Designing a minibinder against the UPF0201 protein CVV28_09545

The target was the UPF0201 protein CVV28_09545 from Methanobacteriales, or possibly one domain of it.

Target sequence: MECLVEISSKINLTEDPEKVKKSIHNIFPKGNIQQDADKFFLKGNKDLLNNFKKTLEKREIIAVARLIMDNSLNDNTLTFYISKQTAFVNEINFSEGNSPLGDIQIKIDSSNLEEVLNWLAPIEEFDKF

Starting sequence of the 63-residue binder: MSSRRRIYRLMRALYRKLPNERHRRSPEGRRLKRLMQALDNGKDVAISSIVRAVALIERLRRQ

Computed backbone of the complex, before any changes:
């Protein structure tokens, strides 16, 4: 399963950049955060999502996550947002991407997003019988 | 497949996986079914309403 993952968050002038990094690394601990202008970026493959997937399972919010991701599909790109503030305390809260201080954006590109979603937020198929 | 059809299939899968009739007859189960019926009838349903209904069903299954 091949996909390109980009995780990013704006760094507002009023924010401590280290706290913004912590919010990202709490949910996406793998990889090195880069900075370009007023944003932090974390780029990689599906390995960046391993802890995010585990957190969805631990918090038992897989169905909510799948619903939001299904609603966010556009061709070969999936884009969704989680709250920067709750990520700081290791919590996943999905947002609409319009928070005043910005949110953490997750962008996933793949030629087979269905396969990625079935791995990331699995819903057992009811037609197996 | 359209977002609407994907969302409907997700809701149907969740509804059918409810473990017993008590859960289906609960306020949460009936709400999910009503939203599914509205989608099936071509009505506009706010995504936030569907998210809330799905979240409640996820919580209910833990009880």
């Amino acid at each position: 399963m091949e996909c390109l993952v980009e995780i990013s968050s704006k760094i507002n002038l009023t924010e401590d950049p280290e706290k913004v990094k912590k919010s990202i690394h709490n949910i996406f601990p793998k990889g090195n955060i880069q900075q370009d202008a007023d944003k932090f970026f974390l780029k990689g493959n599906k390995d960046l999502l391993n802890n995010f997937k585990k957190t969805l399972e631990k918090r038992e919010i897989i169905a909510v996550a799948r619903l939001i991701m299904d609603n966010s599909l556009n061709d070969n790109t999936l884009t969704f947002y989680i709250s920067k503030q709750t990520a700081f305390v290791n919590e996943i809260n999905f947002s609409e991407g319009n928070s005043p201080l910005g949110d953490i954006q997750i962008k996933i590109d793949s030629s087979n997003l269905e396969e990625v979603l079935n791995w990331l937020a699995p819903i057992e198929e009811f037609d197996k019988f | 497949m359209s977002s609407r059809r994907r969302i409907y299939r997700l809701m149907r899968a969740l509804y059918r996986k409810l473990p017993n009739e008590r859960h289906r007859r609960s306020p949460e189960g009936r709400r999910l079914k009503r939203l599914m019926q509205a989608l099936d009838n071509g009505k506009d349903v706010a995504i936030s309403s569907i998210v809330r209904a799905v979240a409640l069903i996820e919580r209910l299954r833990r009880q």

The site centred on a target helix bearing the nonpolar Ala63, Val64 and Leu67 alongside Arg66, Asp70 and Asn71. It extended to Glu60, Glu114 and an acidic, partly aromatic stretch from Ile123 to Phe129. The binder faced it with helices 1 and 4. All structures and binding effects described here were inferred by computation, not observed in experiments.

1. Glu58Ile made predicted binding much weaker than in the starting sequence, the first working design. On binder helix 4, Glu58 had hydrogen-bonded to the backbone of target Ile62, Ala63 and Val64, near the start of their helix. A carboxylate suits the exposed amides of such a turn, whereas isoleucine's side chain cannot accept hydrogen bonds. The variant could not be placed reliably.

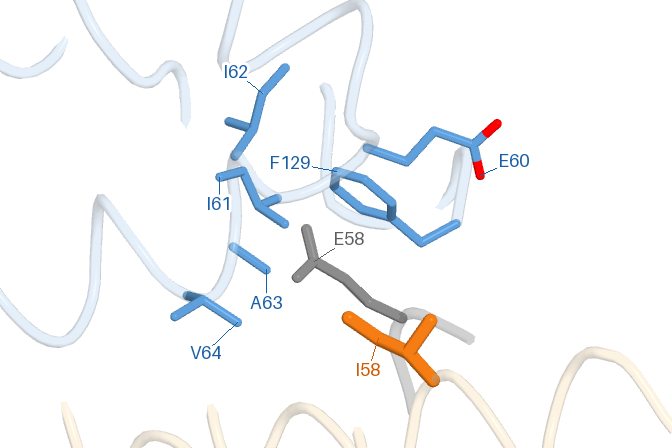
Glu58Ile beside target Glu60 to Val64, with the old side chain gray, the new one orange and target residues blue. Here and below, any dashes link polar atoms that lie close in one sampled model; the discussion ignores those that don't recur across predictions.

2. With Leu10Glu + Ile50Val, predicted binding was weaker. Leu10, on binder helix 1, had rested against target Arg66, Leu67 and Ile123, while Ile50 on helix 4 also touched Leu67. The new arrangement was uncertain. Either a charge in this largely nonpolar patch or the shorter valine could have been responsible.

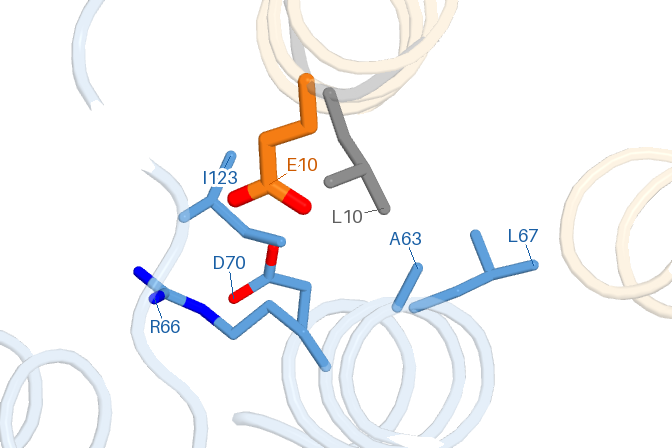
Leu10Glu, laid onto the earlier pose, near target Arg66, Leu67 and Ile123.

3. Ile47Ser + Glu58Phe gave much weaker predicted binding. Binder Ile47 had lain against target Asn71, and serine offered less packing surface. Phenylalanine removed the carboxylate that had bonded to the target backbone. No dependable binding geometry emerged, and the two effects could not be separated here.

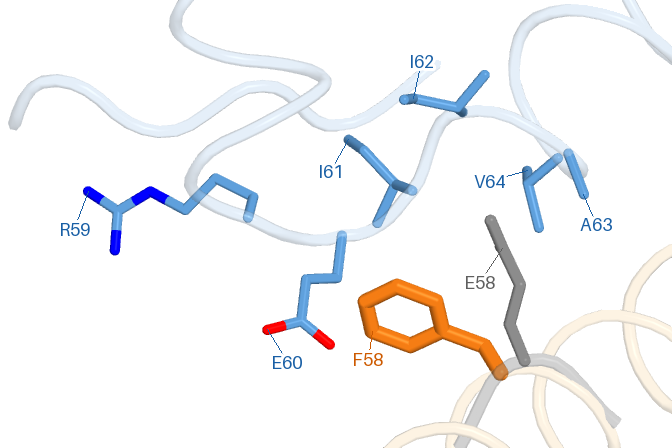
Glu58Phe, laid onto the earlier pose, near target Arg59 to Val64.

4. Predicted binding became much weaker with Ala13Phe. This alanine on binder helix 1 had only grazed target Ile123, Glu124 and Phe126. The variant's position was unresolved, but the light contact probably did not mean there was room for an aromatic ring.

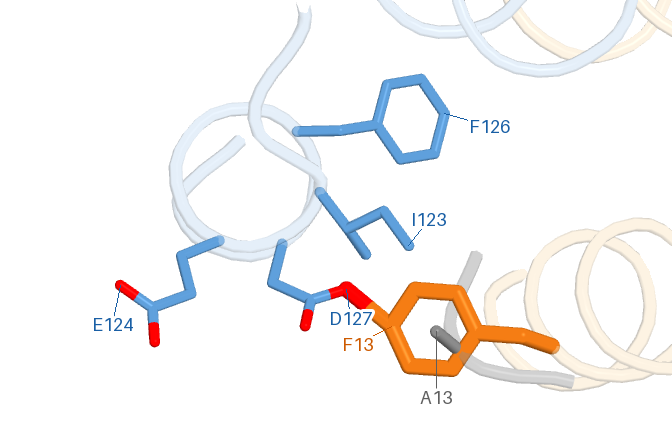
Ala13Phe near target Ile123, Glu124, Phe126 and Asp127.

5. For Ser3Phe + Arg6Met, predicted binding was much weaker. On binder helix 1, Ser3 had brushed target Asp70 and Asn71, while Arg6 formed salt bridges with Asp70 and Glu114 despite the nearby positive Arg66. Methionine could not pair with those acids, and phenylalanine added bulk at a polar edge. Either may explain why no convincing complex was found.

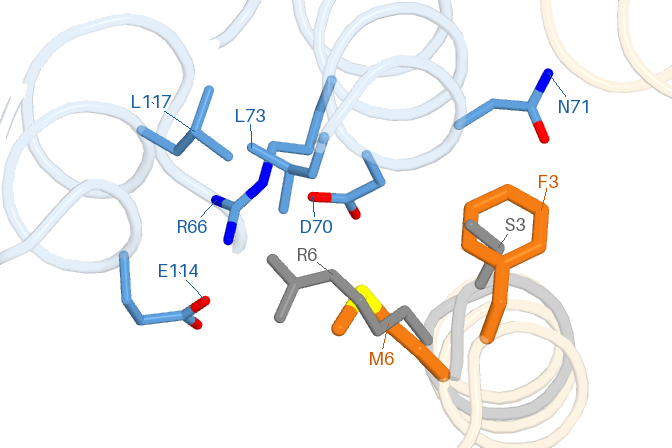
Arg6Met and Ser3Phe, laid onto the earlier pose, near target Arg66, Asp70, Asn71 and Glu114.

6. Arg16Tyr led to weaker predicted binding. From binder helix 1, Arg16 had leaned on target Phe126 and formed a salt bridge with Asp127. Tyrosine could in principle pack against the ring but could not replace the charge, a plausible cost, although its actual contacts remained uncertain.

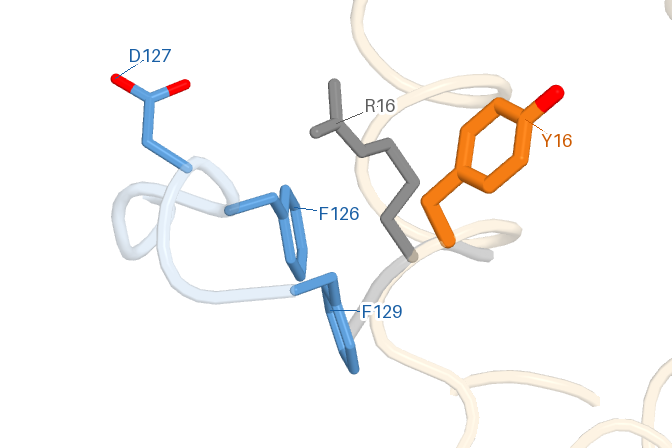
Arg16Tyr near target Phe126, Asp127 and Phe129.

7. Much weaker predicted binding followed Arg6His + Arg9His, both on binder helix 1. Arg9 had only skimmed target Phe126, whereas Arg6 had paired with Asp70 and Glu114. Histidine is shorter and mostly neutral, and the variant had no trustworthy placement. The result echoed design 5, though neither design isolated Arg6.

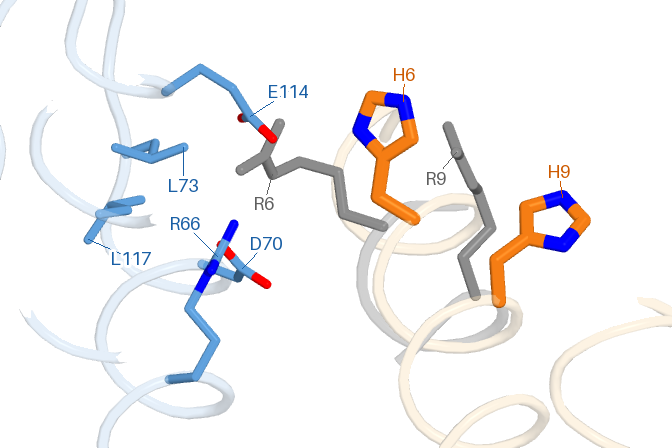
Arg6His and Arg9His, laid onto the earlier pose, near target Arg66, Asp70 and Glu114.

8. Val51Ile made predicted binding weaker. Val51, on binder helix 4, had sat against target Leu67. Isoleucine kept the nonpolar character and added just one carbon, yet left the complex poorly defined, suggesting a fit with little spare room.

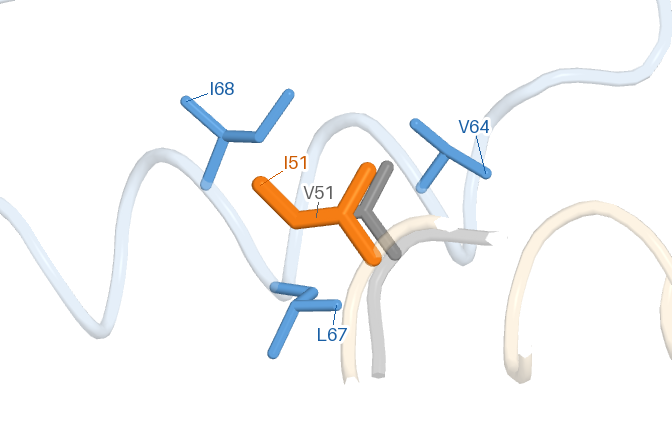
Val51Ile near target Val64, Leu67 and Ile68.

9. With Lys17Glu, predicted binding was much weaker. Lys17, on binder helix 1, had formed a salt bridge with target Glu124. Reversing the charge probably introduced repulsion from this acidic stretch, though the variant could not be positioned with confidence.

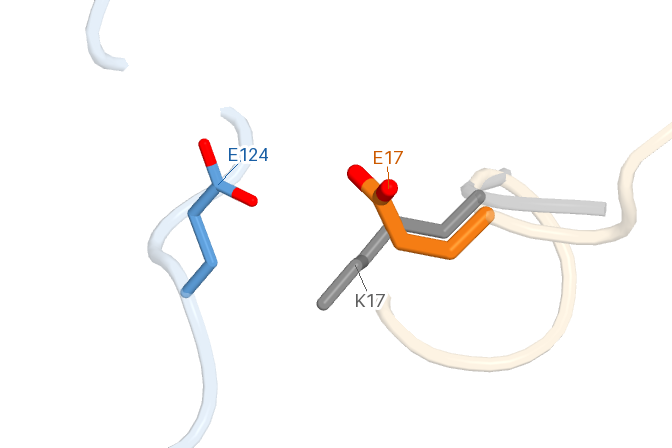
Lys17Glu, laid onto the earlier pose, near target Glu124.

10. Ile50Leu gave much stronger predicted binding and became the working design. Like isoleucine, the binder's new leucine packed against target Leu67, while binder Glu58 lost its hydrogen bond to the Val64 backbone. These contacts did not explain the gain. Leucine's different branching may have fitted better, or its greater helix propensity may have steadied helix 4.

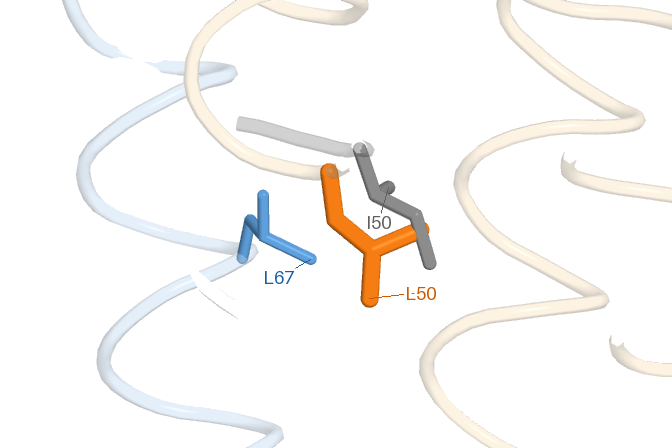
Ile50Leu beside target Leu67.

11. Predicted binding was much weaker when Val51Trp was added to the new working design. The binder's tryptophan gave up valine's contact with target Leu67 and reached Val64, Ile68 and Phe94 instead. Binder Glu58 regained its bond to Val64, but this did not compensate. Together with design 8, the result suggested that a small side chain seated on Leu67 mattered more than wider contact.

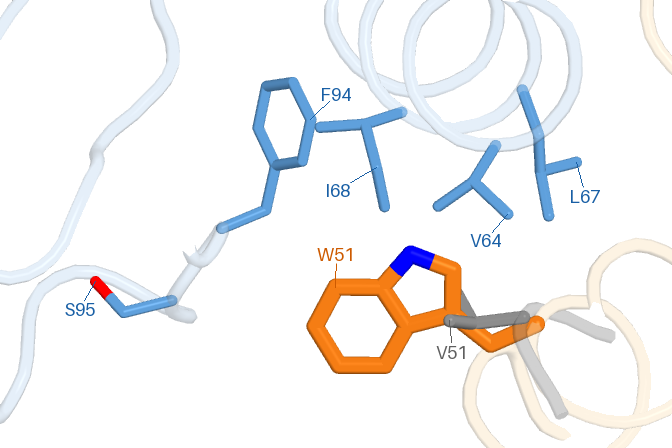
Val51Trp among target Val64, Leu67, Ile68 and Phe94.

12. Glu58Phe, this time alone, yielded much weaker predicted binding. In the working design, binder Glu58 had hydrogen-bonded to the backbone of target Ile62 and Ala63, which a phenyl ring cannot do. No reliable complex was modelled, and this mutation could have sufficed to explain design 3.

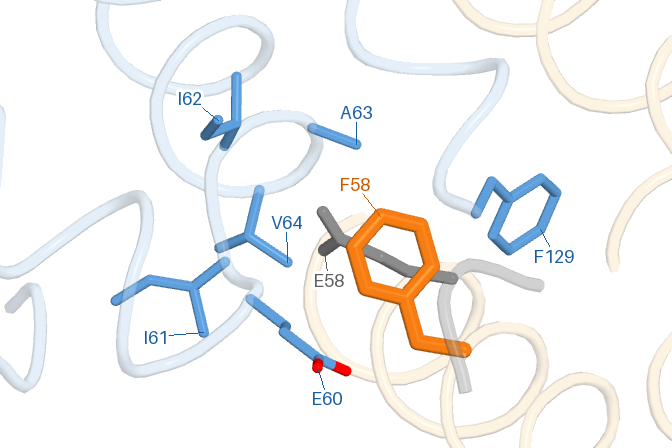
Glu58Phe near target Glu60 to Val64 and Phe129.

13. Val54Ile + Glu58Ser also made predicted binding much weaker. On binder helix 4, Ile54 kept valine's contacts with target Ala63, Val64 and Leu67. Ser58 touched target Phe129 but made none of the backbone bonds, and binder Val51 shifted from Leu67 to Val64. Serine was probably too short to stand in for glutamate, although the larger Ile54 may have contributed.

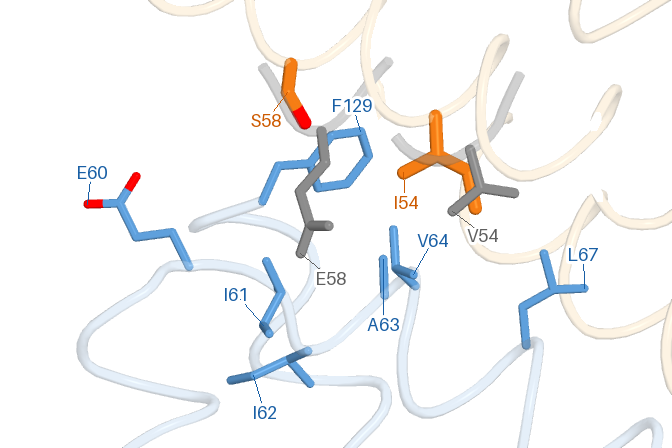
Val54Ile and Glu58Ser near target Glu60 to Val64, Leu67 and Phe129.

14. Leu10His resulted in much weaker predicted binding. Binder Leu10 had nestled among target Arg66, Leu67 and Ile123. A flat, polar ring was probably a poor substitute in this largely hydrophobic setting, and the variant's orientation was left in doubt.

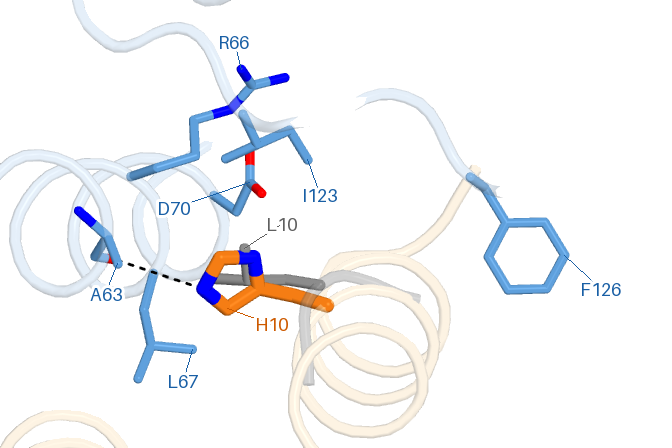
Leu10His near target Arg66, Leu67, Ile123 and Phe126.

15. With Ile47Leu + Arg62His, predicted binding was stronger, and both helix 4 mutations entered the working design. Binder Leu47 kept the contact with target Asn71 but not Leu67. Binder His62 still touched target Glu60, without arginine's salt bridge or backbone hydrogen bond. Meanwhile, binder Glu58 gained contact with Glu60 and recovered its bond to Val64. Better seating of Glu58 may have helped, but neither mutation could be credited alone.

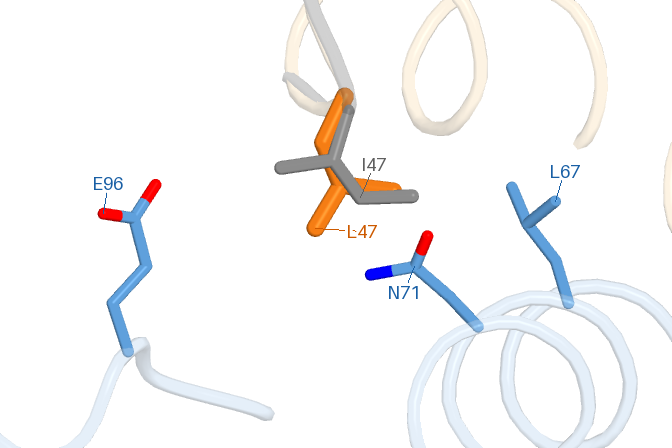
Ile47Leu near target Leu67, Asn71 and Glu96.

16. Predicted binding turned much weaker with Leu10Lys, and no credible arrangement was found. Lysine would have brought a positive charge beside target Arg66 and into the patch formed by Leu67 and Ile123. Alongside the histidine and glutamate variants, this pointed to a need for nonpolar packing at binder position 10.

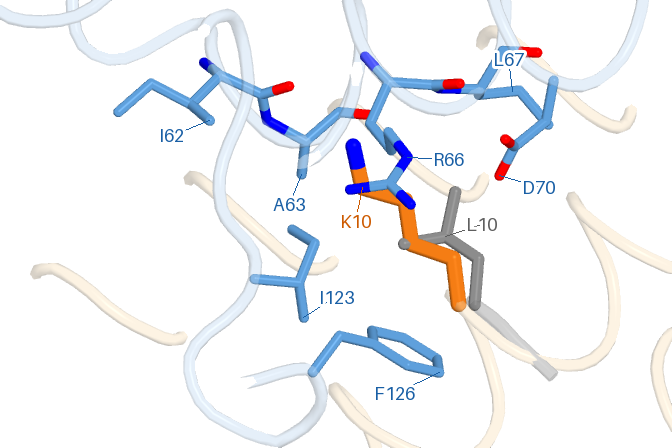
Leu10Lys, laid onto the earlier pose, near target Arg66, Leu67 and Ile123.

17. Lys17Gly produced stronger predicted binding and was kept. Binder Lys17 had touched target Glu124 and Glu125 and paired with Glu124, whereas glycine merely grazed Glu125. Binder Arg61 gained a salt bridge to Glu125, perhaps because space had opened. The lysine was thus dispensable, so the loss in design 9 more likely came from adding an acid.

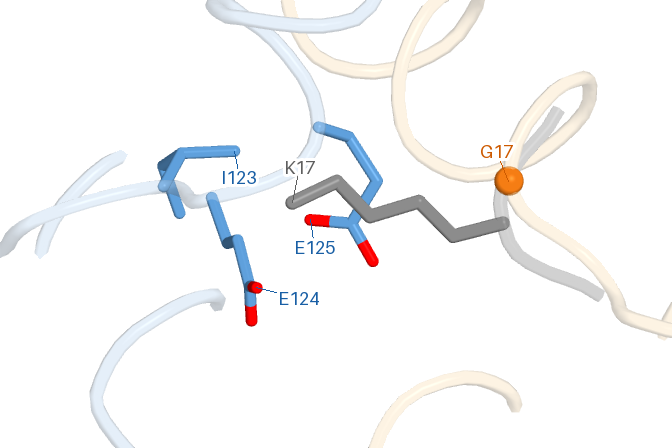
Lys17Gly near target Ile123, Glu124 and Glu125.

The best design carried Lys17Gly + Ile47Leu + Ile50Leu + Arg62His. Its interface was modelled with confidence, and its predicted binding was much stronger than at the start.

Final sequence: MSSRRRIYRLMRALYRGLPNERHRRSPEGRRLKRLMQALDNGKDVALSSLVRAVALIERLRHQ

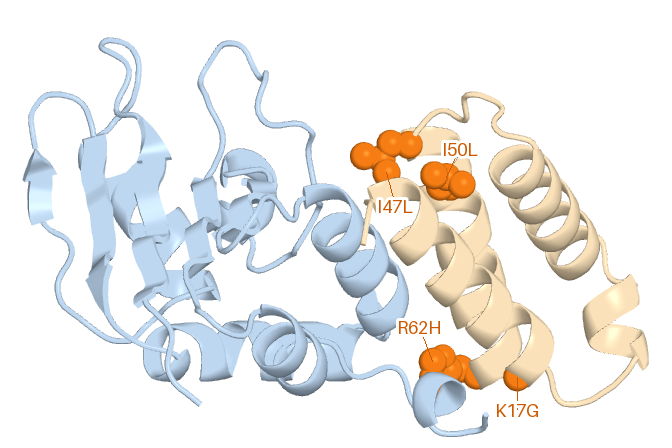
The final complex, with the target pale blue, the binder pale orange and the side chains that differ from the start as orange spheres.

For this target, the predictions favored a closely fitted aliphatic surface around its Leu67, supplied by binder Ile7, Leu10, Leu50, Val51 and Val54. Leucine was preferred to isoleucine at position 50 and to polar or charged residues at 10, while valine outperformed larger side chains at 51. They also favored glutamate at binder position 58, hydrogen-bonded to the target backbone from Ile62 to Val64.

Around this core, the predictions favored binder arginines facing target acids: Arg6 and Arg9 at Glu114, and Arg61 at Glu125, although none was tested alone. Arginine was preferred to tyrosine at binder position 16, alanine to phenylalanine at 13, and glycine to lysine at 17. Leu47 and His62 were favored as a pair. The changes to avoid were bulk at binder positions 13 and 51, polarity at 10, an acid at 17 and loss of the carboxylate at 58.